A patch of aliphatic side chains, interspersed with charged ones, sets a binder a double problem: it must cover the nonpolar surface while leaving the charges solvated or paired. The site considered here is such a patch, formed by a helix and neighbouring strand and loop residues of a methyltransferase type 12 domain-containing protein from Ruegeria pomeroyi.

Target sequence: MSETRDCPVLRGYAAAAEALYAVWEGLSSEAVLAPVLADLPAEPGRCLDLGAGSGRDAAWLSGRAHRVWAAEPVAEFRAAGRRLHAAAAITWVDDSLPDLARVRALGLRFDLILAIGVFHHLTPTAQQQGLSAALALLSARGRMILSLRHGPTPPTRPGHPVDTDALVATALEQGVQVRRLIRDHPSLLPDNRAAGVRRDWLCLSRE

The binder is a nanobody (VHH), starting from this sequence: DVQLVESGGGLVQPGGSLRLSCAASESISSILLLAWYRQGPGEQRELVAVILSSGRAQYADSVKGRFTISRDNAKNMVYLLMSNLRPEDTAVYYCNRLFYEPWGQGTQVTVSS

This is the structural model for those sequences.
Amino acid sequence: MSETRDCPVLRGYAAAAEALYAVWEGLSSEAVLAPVLADLPAEPGRCLDLGAGSGRDAAWLSGRAHRVWAAEPVAEFRAAGRRLHAAAAITWVDDSLPDLARVRALGLRFDLILAIGVFHHLTPTAQQQGLSAALALLSARGRMILSLRHGPTPPTRPGHPVDTDALVATALEQGVQVRRLIRDHPSLLPDNRAAGVRRDWLCLSRE
Amino acid sequence: DVQLVESGGGLVQPGGSLRLSCAASESISSILLLAWYRQGPGEQRELVAVILSSGRAQYADSVKGRFTISRDNAKNMVYLLMSNLRPEDTAVYYCNRLFYEPWGQGTQVTVSS
Repeated sequence: MSETRDCPVLRGYAAAAEALYAVWEGLSSEAVLAPVLADLPAEPGRCLDLGAGSGRDAAWLSGRAHRVWAAEPVAEFRAAGRRLHAAAAITWVDDSLPDLARVRALGLRFDLILAIGVFHHLTPTAQQQGLSAALALLSARGRMILSLRHGPTPPTRPGHPVDTDALVATALEQGVQVRRLIRDHPSLLPDNRAAGVRRDWLCLSRE
Repeated sequence: DVQLVESGGGLVQPGGSLRLSCAASESISSILLLAWYRQGPGEQRELVAVILSSGRAQYADSVKGRFTISRDNAKNMVYLLMSNLRPEDTAVYYCNRLFYEPWGQGTQVTVSS
């Protein structure tokens, strides 16, 4: 069993953990997910939050009667999430893209998978691998929602280009349909907007 | 930016066929995802078919088995072959890169007895 996942991007997140989750917890999930609220499942089900951070969205989903698993490799974020969202029923998993080895070992399928602002930390090859791994975890009517960051990243938390059309093509080849794609949506955070950070919102569905 | 112009619409009887054409202003060989959409009277625009640069295609359930999307990279053309047309296929049809804006003027297809 791996004891840690130590890489530059994860070290950068760990080093800035308190400042980052203070910002994230200052935003509501309704505001963050506004572009794609209509794509969320209407009925409670199993939800997986990939790169859950401090658990803002996971807790929000739990409050909407979902059973929630939060995959987050940064220990500082999992600890903050357990503390800040102690009343929320969240199962935390020390796991990450692209492999999702511990999530896969659960033997579960998910009705909703969220990946908000995480794919840009993967190389293009790992983005493809991670998408395929996540899509394999969808239930028969499951949906996946991705926020795909474009634009600069801090040097301590480096990113890679994300080719949204390539990810869509991979999903289509696997029989997964595109429910919605919103391109070049402005970042909710003012500093990111000023820096030119843009996001594509991609909603995928098996049905 | 690539300009995409639709043509080939018209009036057709139920059970009939039409082929819609989409002419691109520049090379489409590097465009991974091209699509046909339609918008019926009082309805929201819906995705009808998608074609990848590989030639693989995906269709909405409502048209599967009746419509065929194709692309000709040498001619910078995308096509939608519609067969066994029904009155509910009446719509303005649009060609675009998948989920890009802005939209062209589209081409009207009317299926009426």

Residues are numbered sequentially along each chain, not by an antibody scheme. All structures are computational predictions, and every effect on binding is likewise computed, not measured in an experiment.

Initially, the binder's CDR1 and CDR2 lie along the target helix from Asp165 to Glu173, while CDR3 reaches Asp165, Val178, Leu181 and Arg183. Each candidate makes one substitution in the parent, the best design so far.

## Leucine to phenylalanine at 33

What does L33F do in CDR1? The candidate scores far below the parent. Leu33 rests against the target's Asp165, Val168 and Ala169, whereas with Phe33 the nanobody cannot be placed reliably. The ring may be too bulky this close to the helix.

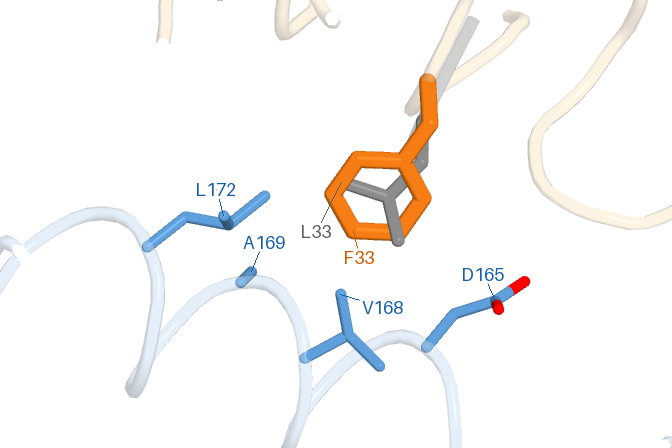
L33F beside target Asp165, Val168, Ala169 and Leu172, with the old side chain gray, the new one orange and target residues blue. Dashes in these pictures mark polar contacts in a single prediction; a bond that most other predictions lack is treated as absent in the text.

## Leucine to aspartate at 98

How does L98D, in CDR3, fare? Predicted binding is much weaker. Leu98 makes a backbone hydrogen bond to the target's Arg183, but the candidate has no dependable docked arrangement. A carboxylate is plausibly unwelcome near the target's nonpolar Val168 and acidic Asp165.

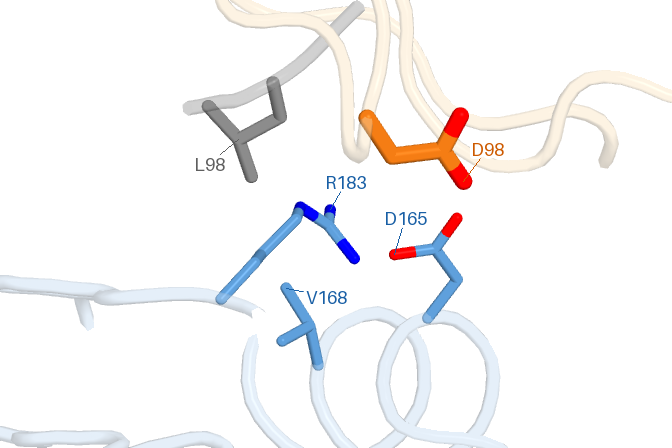
L98D, overlaid on the parent's pose, with target Asp165, Val168 and Arg183.

## Tyrosine to arginine at 100

What follows from Y100R, also in CDR3? The modelled interface improves, and this candidate becomes the parent. Tyr100 leans on the target's Arg183. Arg100 keeps that contact and adds a salt bridge to Asp165, which seems to outweigh having two positive charges close together. Elsewhere, binder Gln58 gains contact with target Gln177, while binder Phe99 loses Val178.

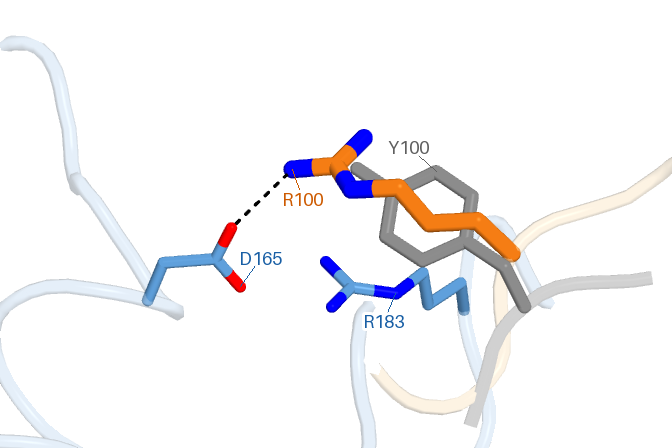
Y100R with target Asp165 and Arg183.

## Arginine to phenylalanine at 56

Does R56F, in CDR2, help or hurt? It scores above the parent and is carried forward alongside Arg100. Arg56 lies against the target's Glu173 alone, whereas Phe56 covers Leu172 too. Burying that leucine under a flat ring probably repays two losses: binder Ser54's hydrogen bond to Glu173 and binder Gln58's contact with Leu172.

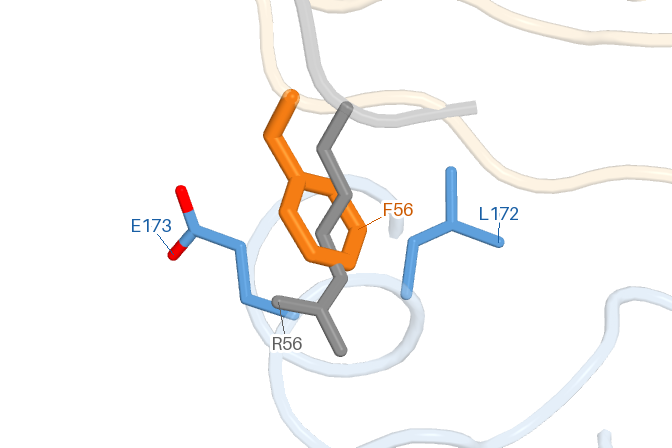
R56F with target Leu172 and Glu173.

## Arginine to phenylalanine at 100

How does R100F compare? Predicted binding is weaker. The ring still meets the target's Arg183 and removes the like-charge pairing, but it cannot form the salt bridge to Asp165. That bridge appears to be worth more than the relief from repulsion.

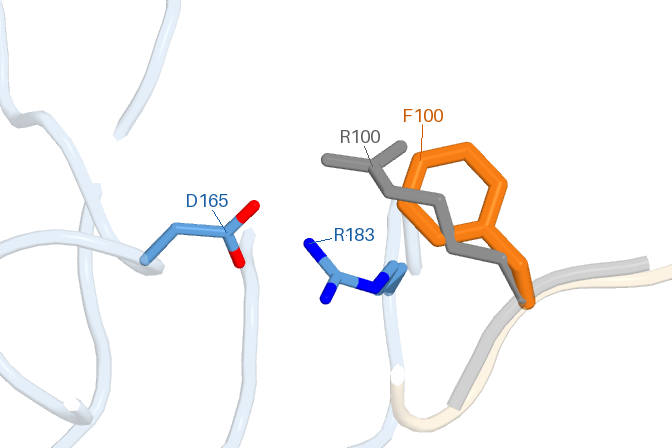
R100F with target Asp165 and Arg183.

## Phenylalanine to lysine at 56

What is the effect of F56K? The modelled interface deteriorates. Lys56 forms a salt bridge with the target's Glu173 and a hydrogen bond to its backbone, and binder Ser54 regains its own bond. However, Lys56 lacks the ring's contact with Leu172. These polar interactions, which compete with water, evidently do not make up for the aromatic packing.

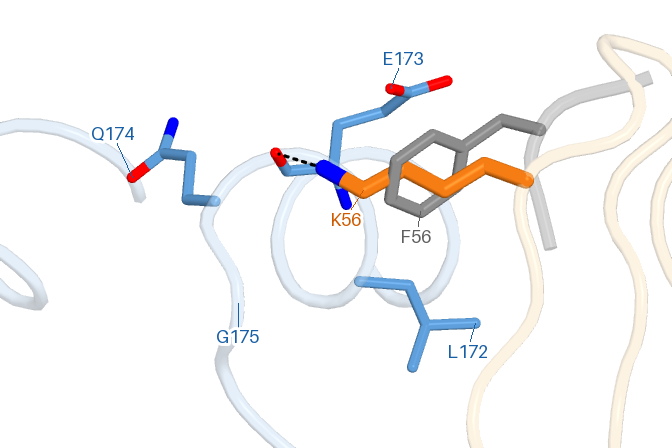
F56K with target Leu172, Glu173, Gln174 and Gly175.

## Phenylalanine to leucine at 99

Where does F99L, in CDR3, leave the design? It scores below the parent. In the current parent, Phe99 spans the target's Val178 and Leu181. Leu99 retains Leu181 and the backbone hydrogen bond to Arg183 but misses Val178. New contacts appear elsewhere, yet the ring's longer reach seems to matter more.

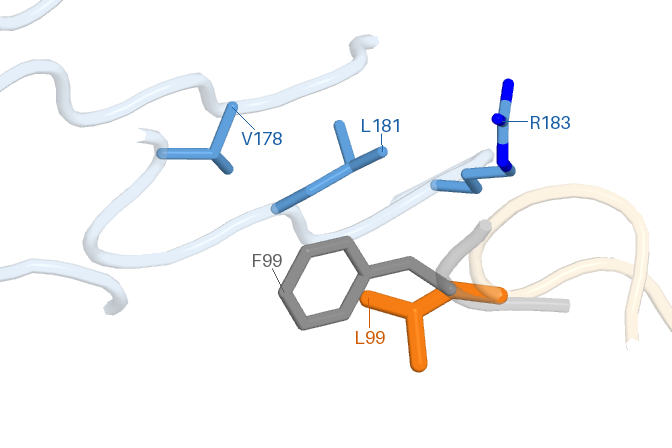
F99L with target Val178, Leu181 and Arg183.

## Phenylalanine to methionine at 56

What happens with F56M? Predicted binding is weaker than the parent's. Met56 touches the target's Leu172 and Glu173 just as Phe56 does, so the contacts alone do not explain the result. A flexible chain may pay more than a rigid ring to settle into place.

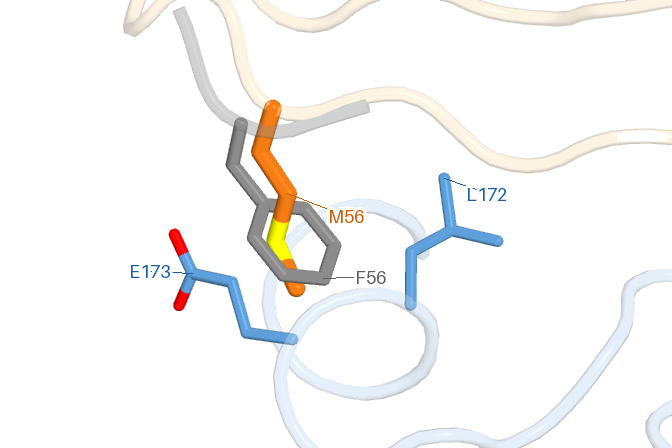
F56M with target Leu172 and Glu173.

## Leucine to proline at 98

How does the design respond to L98P? The modelled interface deteriorates sharply. The backbone hydrogen bond to the target's Arg183 survives, but binder Gln58 loses both its hydrogen bond to the Val176 backbone and its contact with Gln177. Proline's constrained backbone may reshape CDR3 and shift how the whole nanobody sits.

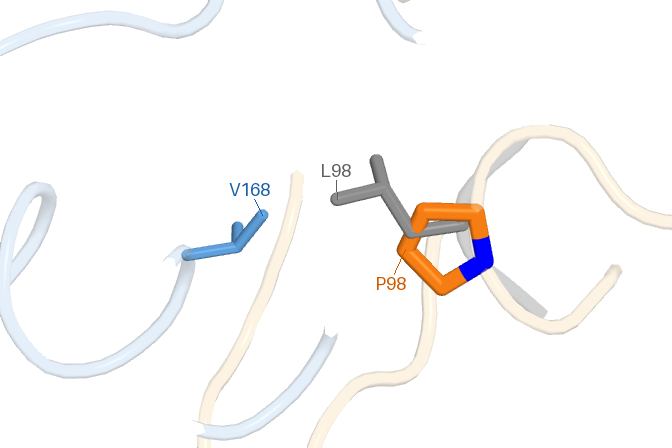
L98P with target Val168.

## Arginine to tyrosine at 100

What does the reversion R100Y do with Phe56 present? This candidate scores below the parent. Tyr100 keeps the contact with the target's Arg183 and gives up the salt bridge to Asp165. Both aromatic residues trail arginine here, which supports the bridge as the source of its advantage.

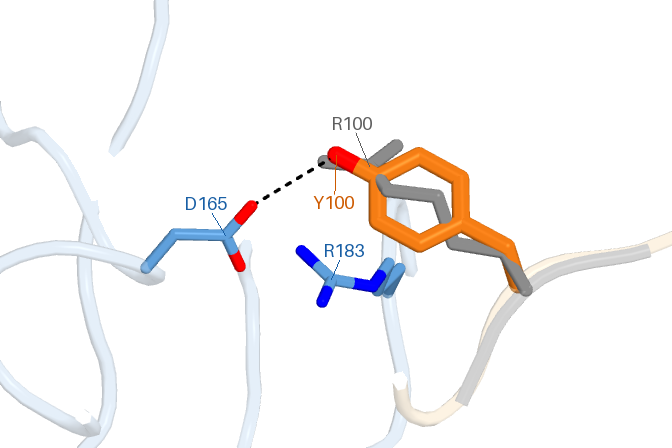
R100Y with target Asp165 and Arg183.

## Leucine to arginine at 33

What comes of L33R? Predicted binding is far weaker. Leucine's fit against the target's Asp165, Val168 and Ala169 gives way to a complex too uncertain to interpret. Since phenylalanine has a similar effect, limited room is a likely cause, perhaps compounded here by burial of a charge.

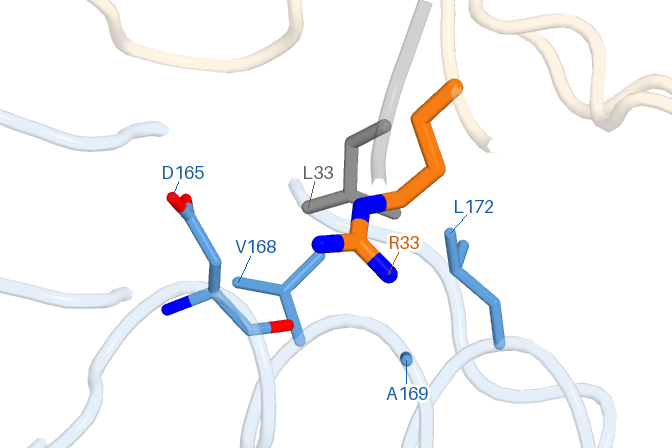
L33R with target Asp165, Val168, Ala169 and Leu172.

## Leucine to phenylalanine at 52

How does L52F, in CDR2, turn out? It scores far below the parent. Phe52 meets the same target residues as Leu52, namely Ala169, Leu172 and Glu173. However, binder Phe56 loses Leu172 and Glu173, and binder Leu32 loses Asp165. The larger side chain appears to displace useful contacts, and gains at binder Gln58 and Leu98 do not compensate.

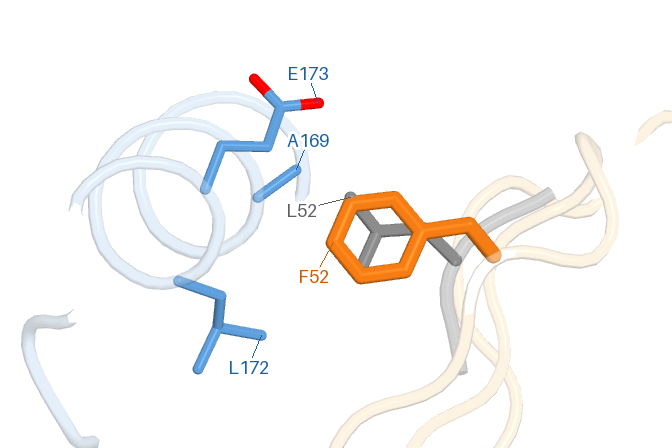
L52F with target Ala169, Leu172 and Glu173.

## Phenylalanine to alanine at 56

What difference does F56A make? The modelled interface deteriorates. Where the ring covers the target's Leu172 and Glu173, Ala56 makes no lasting contact. Cutting the side chain back to a methyl group suggests that the ring itself contributes, beyond simply replacing a charged residue.

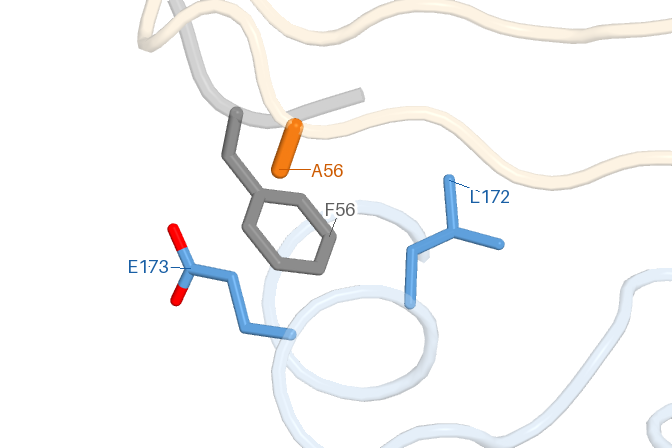
F56A with target Leu172 and Glu173.

## Leucine to phenylalanine at 98

How does L98F fare? Predicted binding is much stronger, and Phe98 joins Phe56 and Arg100 in the new parent. It preserves Leu98's backbone hydrogen bond to the target's Arg183 and adds packing against Val168, Val178 and Leu181. The ring probably fills a nonpolar space between helix and strand that leucine leaves underused.

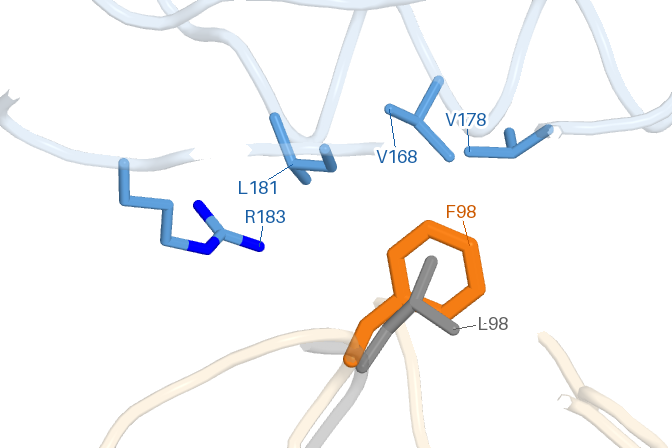
L98F with target Val168, Val178, Leu181 and Arg183.

## Phenylalanine to isoleucine at 56

Does F56I help or hurt? The candidate scores far below the parent. Ile56 loses the ring's contact with the target's Leu172 and only grazes Glu173. Hydrophobicity alone seems insufficient, as this shorter, beta-branched side chain lacks phenylalanine's reach and flat face.

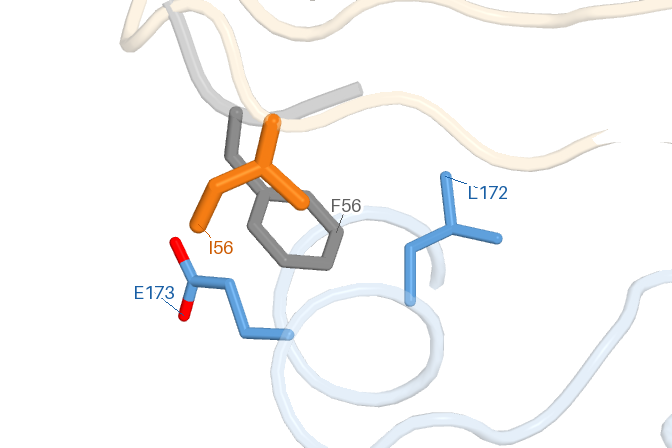
F56I with target Leu172 and Glu173.

## Valine to tyrosine at 50

What does V50Y do in CDR2? The modelled interface deteriorates greatly. Both side chains touch the target's Leu172, but with Tyr50, binder Phe56 loses that leucine and binder Gln58 loses its hydrogen bond to Val176. Binder Leu32 also slides from Ala169 to Ala166. Although binder Phe98 gains Leu172, the added bulk probably disturbs the surrounding fit.

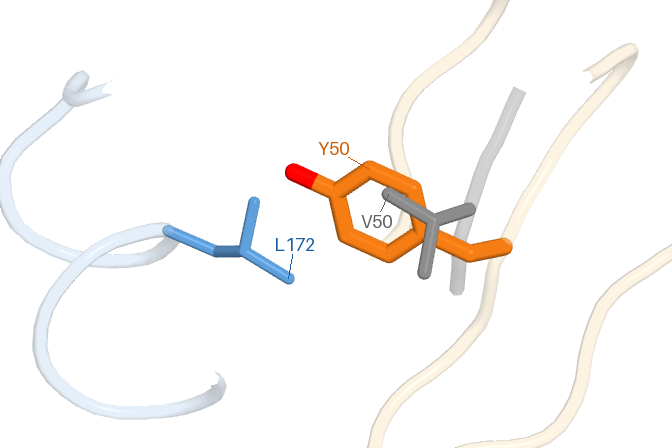
V50Y with target Leu172.

## What the target wants

The best design carries R56F+L98F+Y100R. It scores far above the starting nanobody, and its interface is predicted with confidence.

Final sequence: DVQLVESGGGLVQPGGSLRLSCAASESISSILLLAWYRQGPGEQRELVAVILSSGFAQYADSVKGRFTISRDNAKNMVYLLMSNLRPEDTAVYYCNRFFREPWGQGTQVTVSS

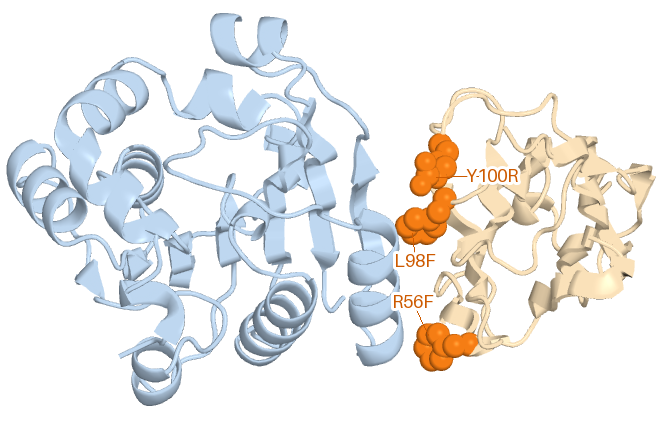
The final complex, with the target pale blue, the binder pale orange and the side chains of R56F+L98F+Y100R as orange spheres.

The predictions favor aromatic rings at particular nonpolar spots. Binder Phe98 and Phe99 cover the target's Val178 and Leu181, with Phe98 also reaching Val168, and both make backbone hydrogen bonds to Arg183. Over the target's Leu172 and Glu173, binder position 56 prefers phenylalanine to every charged, aliphatic or small alternative tried. Position 100 prefers arginine, which pairs with target Asp165, to an aromatic ring.

Close against the helix, the models favor keeping the binder's modest aliphatic residues Leu33, Val50 and Leu52. Binder Gln58's hydrogen bond to the Val176 backbone may also be worth preserving, though no candidate tests it directly. The predictions argue against extra bulk at 33, 50 or 52, aspartate or proline at 98, and shortening the ring at 99 to leucine.